# Nanobody design against a YCII-related domain-containing protein

The target is a YCII-related domain-containing protein.

Target sequence: MARYMLSVHSREGEVREPPTEEEMQRSHAQLGVIEREMAAEGAWVFSARLHEAGTATVVRMSGDEVLTTDGPFAESKDHLGGFYLIEAADLDAALGWAAKVTAAIGVPIEVRPLAGFADEPRA

Starting nanobody, numbered sequentially along the chain: EVKLVESGGGLVQPGGSLRLSCAASGSISSFTAIGWYRQTPGKQRDLVADITSDDYTYYGDSVKGRFTISRDNTKNTVYLQMNSLKPEDTAVYYCYGTISVKFDYWGQGTQVTVSS

The predicted pose of the binder on its target:
């Protein structure tokens, strides 16, 4: 068993068109089925949705001073928007979940194994 | 079936107030967050405010201190109280709700115009 992050990215600077009501309802129903399947099979660990990259702030040291700058850390136009954290037997099993998700929501899913996981801070 | 319908837009003088409403056809507690974006022609939508299912709120910098978002679960409605309105607040205001890692439900929008 290993843990994988299935992540969704959004492209910065695009004027977003709302999906049609029919598209939303169909994809929503499909994703709900997938999420319930994840839970029933014990694959669901955690999920989250982030606000758009424009809401980000980067904090860094510059010499002895703390500096903050608006905007996301990466210079990329594509930014993390949401993710599932799942537990699966292997990469093939994780890719199986990702295939279901991408089919439901119509956007690429990045699958990335976790190198570690902690649910409490180390004292 | 989930549907979001905005109301309460209109014309108001600078310094005035408006209250926007967003009624959901399903339970608003099923949204991870529900709130408001606004858009002026030719620009990207700006996040105005939203409220999570556990009552955490977020406000955009330009509206913080002037706008207040609230939720009434019994009426399946989210409100945006807009005070001290400025000409820069003129936009189409869209209700939106987030579900899961990707989905947003969007209303059709309501026009707010701040002008003398």
């Amino acid at each position: 068993m290993a843990r994988y992050m299935l992540s969704v990215h959004s492209r910065e600077g695009e004027v977003r068109e709302p999906p049609t009501e029919e598209e939303m309802q169909r994809s929503h129903a499909q994703l709900g089925v997938i999420e319930r399947e994840m839970a029933a099979e014990g694959a669901w660990v955690f999920s989250a949705r982030l606000h758009e990259a424009g809401t980000a702030t980067v904090v860094r040291m510059s010499g002895d001073e703390v500096l903050t700058t608006d905007g996301p850390f990466a210079e990329s136009k594509d930014h993390l928007g949401g993710f599932y954290l799942i537990e699966a037997a292997d990469l093939d099993a994780a890719l199986g979940w990702a295939a279901k998700v991408t089919a439901a929501i119509g956007v690429p899913i990045e699958v990335r194994p976790l190198a570690g996981f902690a649910d409490e801070p180390r004292a | 079936e989930v549907k979001l319908v905005e109301s309460g837009g209109g014309l108001v003088q600078p310094g005035g107030s408006l209250r926007l409403s967003c009624a959901a056809s399903g339970s608003i507690s099923s949204f991870t967050a529900i709130g408001w974006y606004r858009q002026t022609p030719g620009k990207q939508r700006d996040l105005v405010a939203d409220i999570t299912s556990d009552d955490y709120t977020y406000y955009g910098d330009s509206v913080k201190g002037r706008f207040t978002i609230s939720r009434d679960n019994t009426k399946n409605t989210v409100y945006l109280q807009m005070n001290s309105l400025k000409p820069e607040d003129t936009a189409v205001y869209y209700c939106y709700g987030t579900i899961s890692v990707k989905f947003d439900y969007w209303g059709q929008g309501t026009q707010v115009t701040v002008s003398s």

All structures and binding outcomes here are computed predictions, not laboratory measurements.

## 1. Position 105

Mutating the binder's CDR3 tyrosine 105 to phenylalanine scores level with the starting design, which remains the running best. The ring still lies against target Met24 and His28, but its hydrogen bonds to Gln25 and His28 disappear, suggesting that the hydroxyl contributes little.

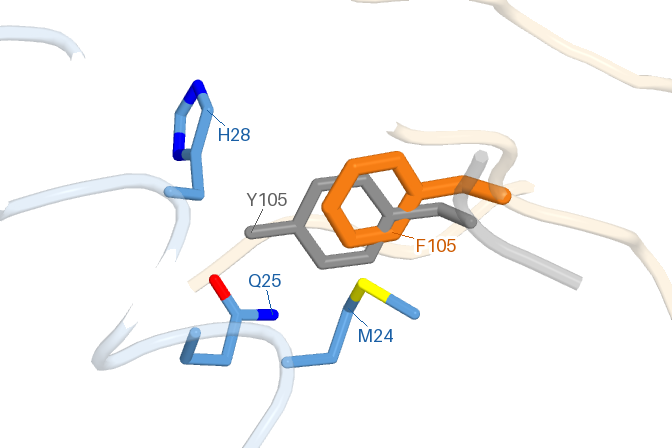
Binder tyrosine 105 (old side chain, gray) to phenylalanine (new, orange), with target Met24, Gln25 and His28 in blue. Throughout, dashed lines are the polar contacts of just the one model drawn; the text counts only contacts that most of the models share.

## 2. Positions 58, 99, 100 and 103

Changing CDR2 tyrosine 58 to glutamate, with CDR3 isoleucine 99 to tyrosine, serine 100 to glutamine and phenylalanine 103 to tyrosine, is expected to hurt binding. The mutant cannot be placed reliably. Binder Phe103 normally touches target Leu31 and Ile105, greasy surroundings that may disfavor a hydroxyl, but any of the mutations could be responsible.

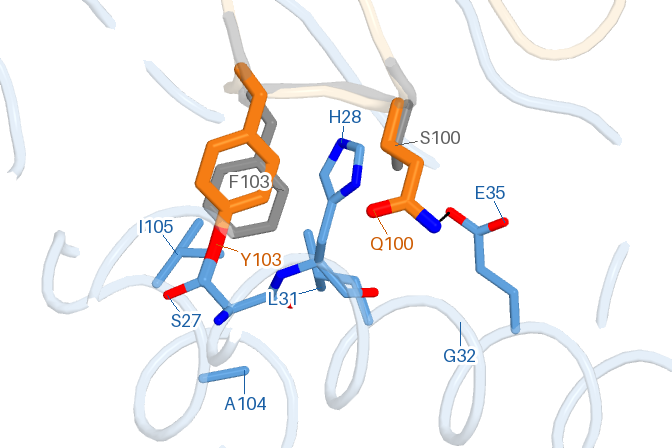
Phenylalanine 103 to tyrosine and serine 100 to glutamine, with target His28, Leu31, Glu35 and Ile105.

## 3. Positions 32 and 101

With CDR1 threonine 32 to phenylalanine and CDR3 valine 101 to isoleucine, the nanobody is more likely to bind, by the model, and becomes the running best. Binder Thr32 has no stable contact, whereas Phe32 covers target Ser47, Ala48 and Arg49. Binder Ile101 brings an extra carbon to valine's site among target Val8, Gly82, Phe83 and Tyr84. Either could help by burying more surface. Binder Ser100 also trades hydrogen bonds to target Glu35 and Tyr84 for a backbone bond to Arg49.

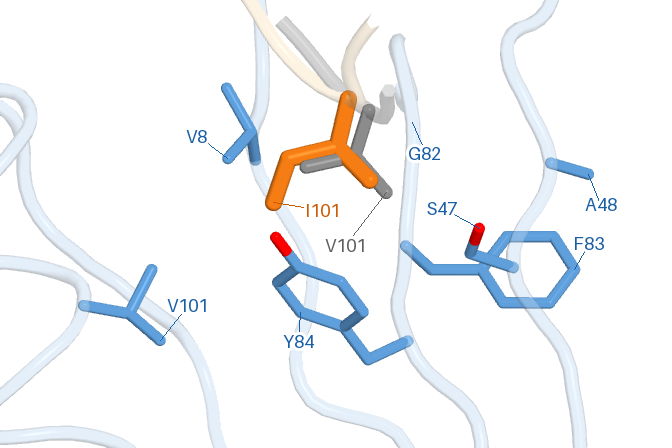
Valine 101 to isoleucine, with target Val8, Gly82, Phe83 and Tyr84.

## 4. Positions 100 and 101

Serine 100 to glutamate plus isoleucine 101 to tryptophan scores far below the running best. No dependable pose emerges. Tryptophan may be too bulky for the site at target Phe83 and Tyr84, and glutamate may repel target Glu35.

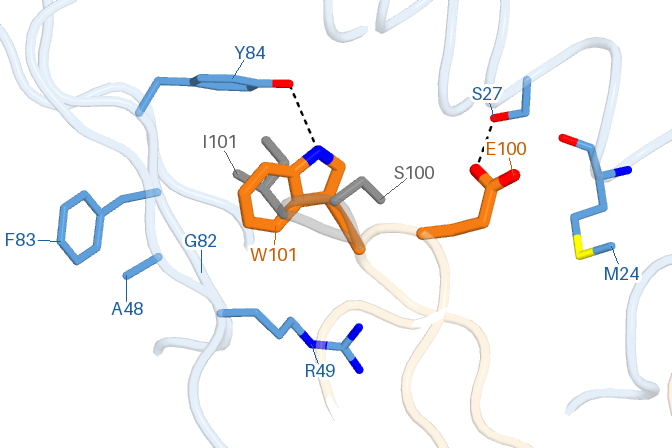
Isoleucine 101 to tryptophan and serine 100 to glutamate, with target Arg49, Phe83 and Tyr84.

## 5. Positions 99 and 101

Isoleucine 99 to histidine and isoleucine 101 to leucine are together predicted to destabilize the complex. Binder His99 adds a hydrogen bond to target His28, and Leu101 keeps isoleucine's neighbors. However, binder Lys102 now approaches the similarly charged target Arg16, and binder Phe32 loses target Ala48, which may outweigh the new bond.

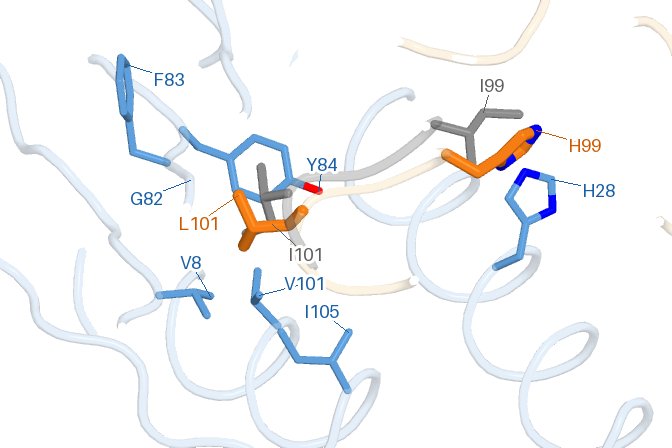
Isoleucine 101 to leucine and isoleucine 99 to histidine, with target His28, Phe83 and Tyr84.

## 6. Position 100

Serine 100 to glycine leaves the nanobody less likely to bind, by the model. The backbone hydrogen bond to target Arg49 goes, and glycine only grazes Arg49 and Glu35. Its flexibility may loosen this part of CDR3.

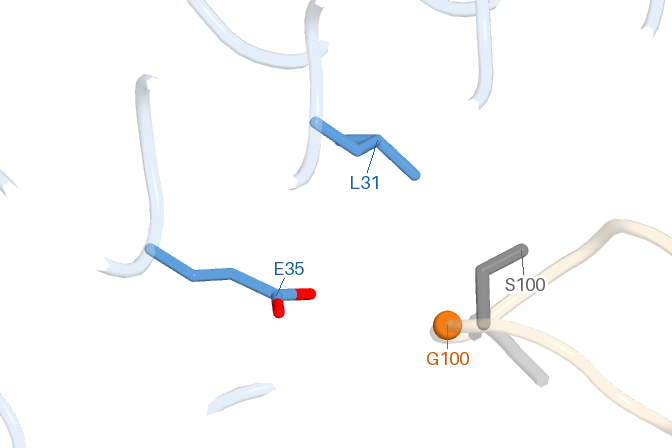
Serine 100 to glycine, with target Leu31 and Glu35.

## 7. Position 98

Threonine 98 to alanine, in CDR3, scores above the running best and replaces it. Both side chains rest against target Arg49. Binder Phe103 gains contact with target Pro19 while binder Lys102 leaves target Ile105, so the smaller residue may let the loop settle differently.

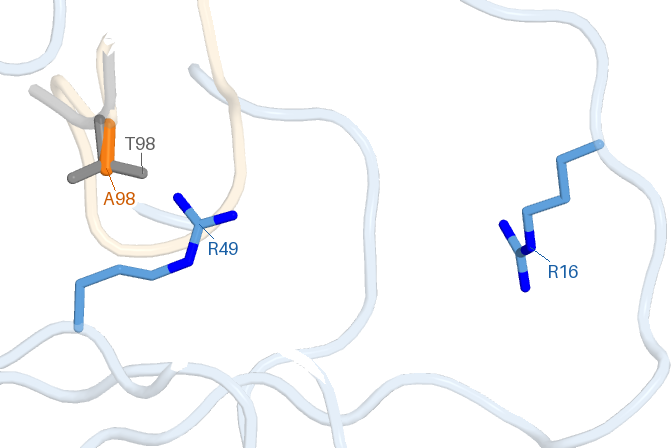
Threonine 98 to alanine, with target Arg16 and Arg49.

## 8. Positions 58, 96, 101 and 103

Combining tyrosine 58 to lysine, tyrosine 96 to arginine, isoleucine 101 to methionine and phenylalanine 103 to tyrosine is expected to hurt binding badly. The pose becomes uncertain. Binder Tyr58 and Tyr96 only brush target His51, whereas Ile101 and Phe103 make substantial hydrophobic contacts. Disturbing those is one possible cause, though no mutation is isolated.

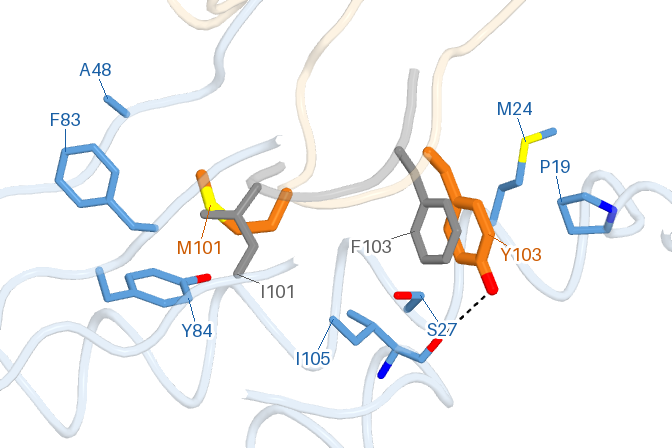
Isoleucine 101 to methionine and phenylalanine 103 to tyrosine, with target Met24, Phe83, Tyr84 and Ile105.

## 9. Position 50

Aspartate 50 to glycine, in CDR2, is predicted to destabilize the complex greatly. Binder Asp50 lies against target His51 and hydrogen-bonds to it, while glycine makes no lasting contact. Binder Tyr37 and Tyr58 pick up hydrogen bonds to that histidine but apparently cannot replace the carboxylate.

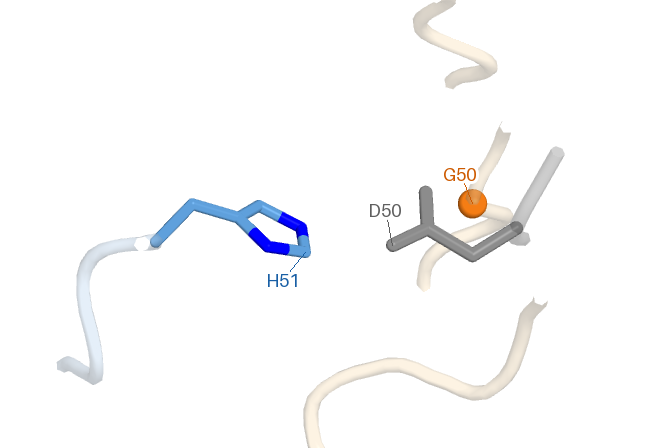
Aspartate 50 to glycine, with target His51.

## 10. Position 101

On its own, isoleucine 101 to leucine scores below the running best. Both isomers touch target Val8, Gly82, Phe83 and Tyr84, so the contacts do not explain the drop. Isoleucine's branch near the backbone may fit better, which could also account for some of the loss in mutant 5.

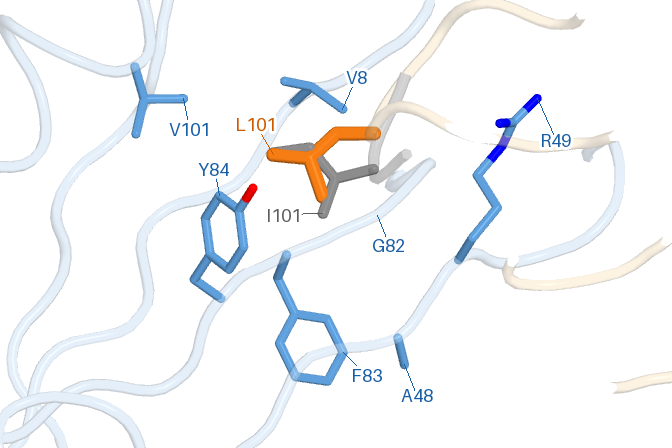
Isoleucine 101 to leucine, with target Val8, Gly82, Phe83 and Tyr84.

## 11. Positions 50, 96, 99 and 105

A mutant with aspartate 50 to glutamine, tyrosine 96 to threonine, isoleucine 99 to aspartate and tyrosine 105 to glutamine is far less likely to bind, by the model. Its placement is unreliable. It gives up the carboxylate at target His51 and the nonpolar groups covering target Met24 and His28, and these losses cannot be separated.

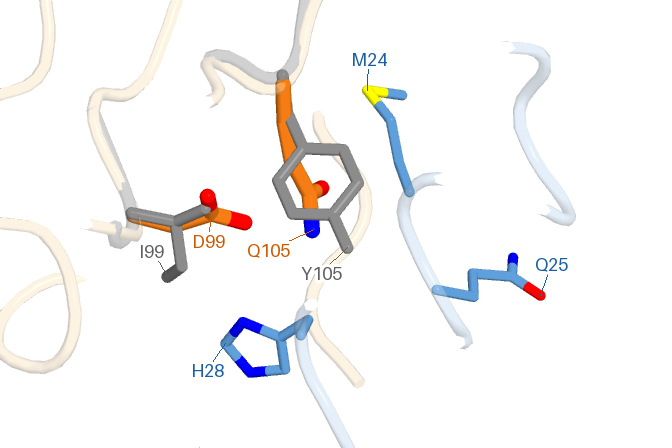
Tyrosine 105 to glutamine and isoleucine 99 to aspartate, with target Met24, Gln25 and His28.

## 12. Positions 99, 100, 102 and 103

Isoleucine 99 to arginine, serine 100 to arginine, lysine 102 to tyrosine and phenylalanine 103 to leucine are jointly predicted to stabilize the complex, and all enter the running best. Both arginines hydrogen-bond to target His28, and Arg100 also lies along target Leu31 and forms a salt bridge with Glu35.

Binder Tyr102 adds target Ile105 to lysine's contacts with Val8 and Val107, a nonpolar patch that plausibly suits a ring. Binder Leu103 gives up target Pro19 and Ile105, gains His28 and keeps the backbone bond to Arg49. Binder Tyr96 also gains a hydrogen bond to that arginine. The credit belongs to the set as a whole.

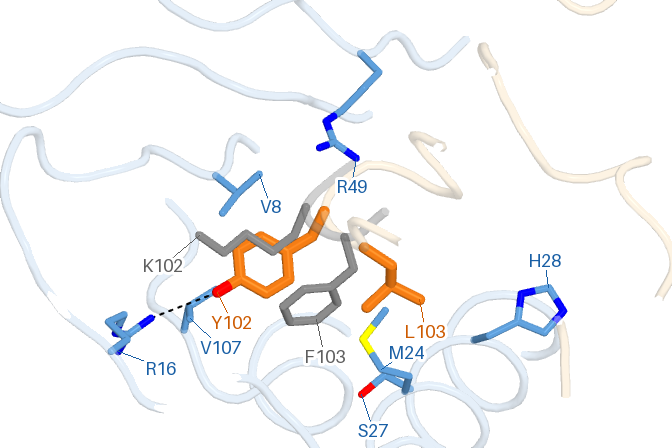
Phenylalanine 103 to leucine and lysine 102 to tyrosine, with target Val8, Ser27, His28 and Val107.

## 13. Position 33

Alanine 33 to serine, in CDR1, is expected to help binding and is carried into the running best. Alanine makes no steady contact and serine only skims target His51. A hydroxyl may suit this polar neighborhood, but so faint a contact leaves the gain largely unexplained.

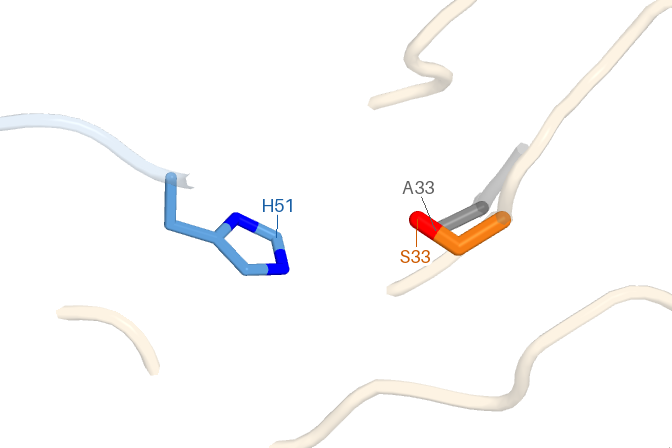
Alanine 33 to serine, with target His51.

## 14. Positions 32 and 99

Phenylalanine 32 to leucine with arginine 99 to alanine scores below the running best. Binder Leu32 retains target Ala48 and Arg49 but misses Ser47. Binder Ala99 keeps the backbone bond to Arg49 yet loses target His28, and binder Arg100 loses its hydrogen bond there too. Either smaller side chain could be the cause.

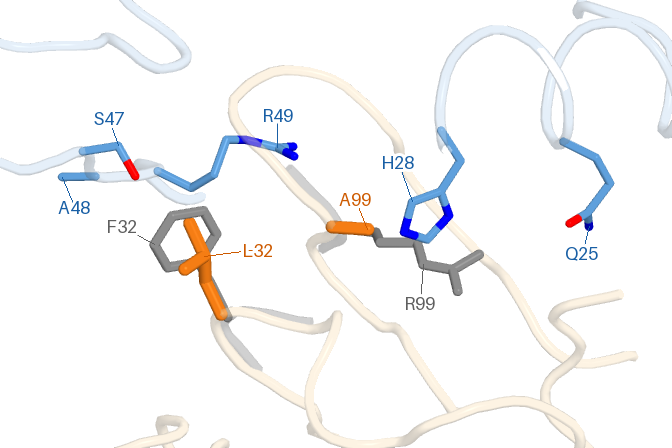
Phenylalanine 32 to leucine and arginine 99 to alanine, with target His28, Ser47, Ala48 and Arg49.

## 15. Position 103

Leucine 103 to methionine makes the nanobody much less likely to bind, by the model. Methionine keeps leucine's contacts and reaches target Pro19 and Met24 as well. Elsewhere, binder Tyr37, Arg45 and Tyr96 lose their polar links to target His51, Glu52 and Arg49, respectively. The longer side chain may shift the whole nanobody at the expense of those links.

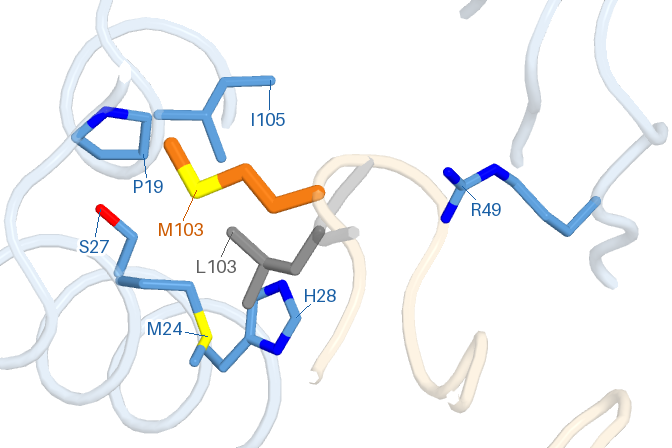
Leucine 103 to methionine, with target Pro19, Met24, Ser27 and His28.

## 16. Positions 32 and 103

Pairing phenylalanine 32 to glutamine with leucine 103 to phenylalanine is expected to hurt binding. Binder Gln32 makes only glancing contact with target Ser47 and Arg49. Binder Phe103 adds target Leu31 and Ile105, but binder Tyr96 again loses its hydrogen bond to Arg49. Both the missing ring at 32 and the added bulk at 103 may contribute.

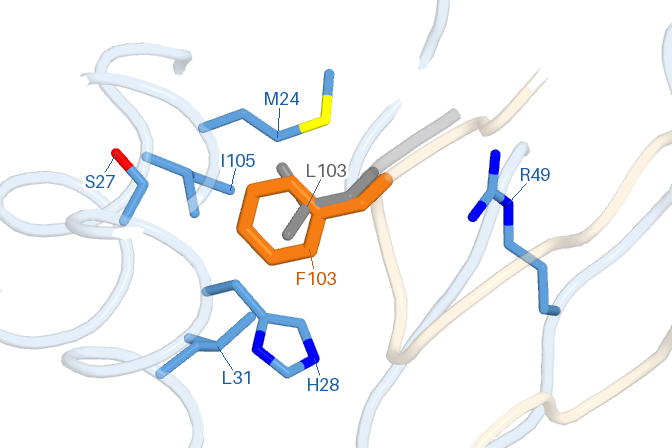
Leucine 103 to phenylalanine, with target Ser27, His28, Leu31 and Ile105.

## 17. Position 101

Isoleucine 101 to glutamine scores well below the running best, a large drop. Glutamine stays against target Phe83 and Tyr84, loses Gly82, and hydrogen-bonds to Ser47 and the Phe83 backbone. Those bonds probably do not repay the cost of stripping water from an amide in a largely nonpolar site.

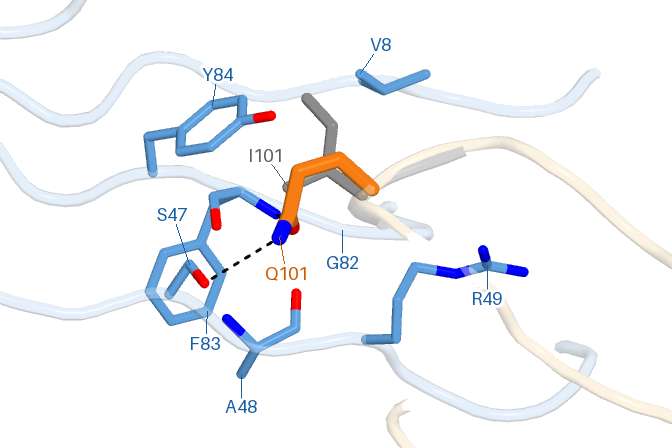
Isoleucine 101 to glutamine, with target Ser47, Gly82, Phe83 and Tyr84.

## 18. Position 101

Isoleucine 101 to lysine is predicted to destabilize the complex severely. The model finds no trustworthy arrangement. In isoleucine's place, lysine would probably bury a charge beside target Phe83 and Tyr84, near the positive Arg49.

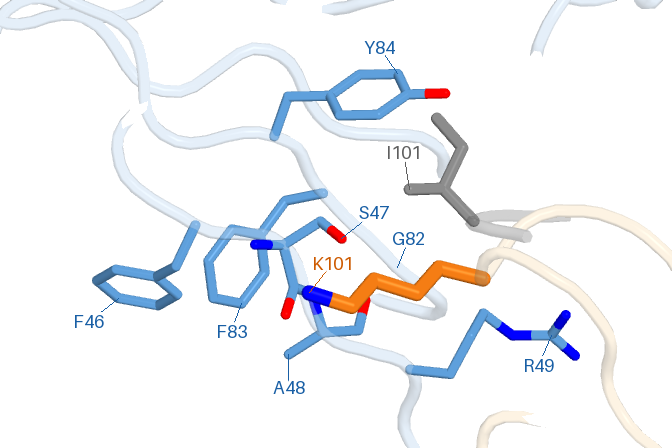
Isoleucine 101 to lysine, laid onto the earlier design's pose, with target Arg49, Phe83 and Tyr84.

## What the predictions favor

The overall best is mutant 13, which scores far above the starting nanobody and has a confidently predicted interface.

Final sequence: EVKLVESGGGLVQPGGSLRLSCAASGSISSFFSIGWYRQTPGKQRDLVADITSDDYTYYGDSVKGRFTISRDNTKNTVYLQMNSLKPEDTAVYYCYGARRIYLDYWGQGTQVTVSS

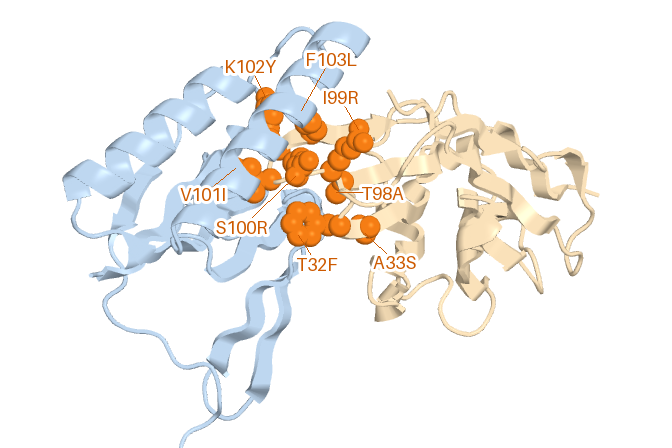
The final complex, with the target pale blue, the binder pale orange and side chains that differ from the start as orange spheres.

The predictions favor a compact hydrophobic residue at binder position 101, against target Gly82, Phe83 and Tyr84. Isoleucine does better than leucine and far better than glutamine or lysine. Target His51 is best served by keeping binder Asp50, with serine nearby at 33. Target Arg49 anchors CDR3 through backbone hydrogen bonds, a hydrogen bond from binder Tyr96 and a salt bridge with binder Asp104, with a small alanine favored at 98.

Favored only in combination are Phe32 over target Ser47 to Arg49, arginines at 99 and 100 facing target His28 and Glu35, Tyr102 on target Val8, Ile105 and Val107, and Leu103 against target Ser27 and His28. At binder position 105, a ring over target Met24 appears sufficient.

The predictions argue against glycine at binder positions 50 and 100, methionine at 103, and polar or charged groups at 101. Extra local contacts are no guarantee of better predicted binding when they bury a polar group or cost bonds elsewhere.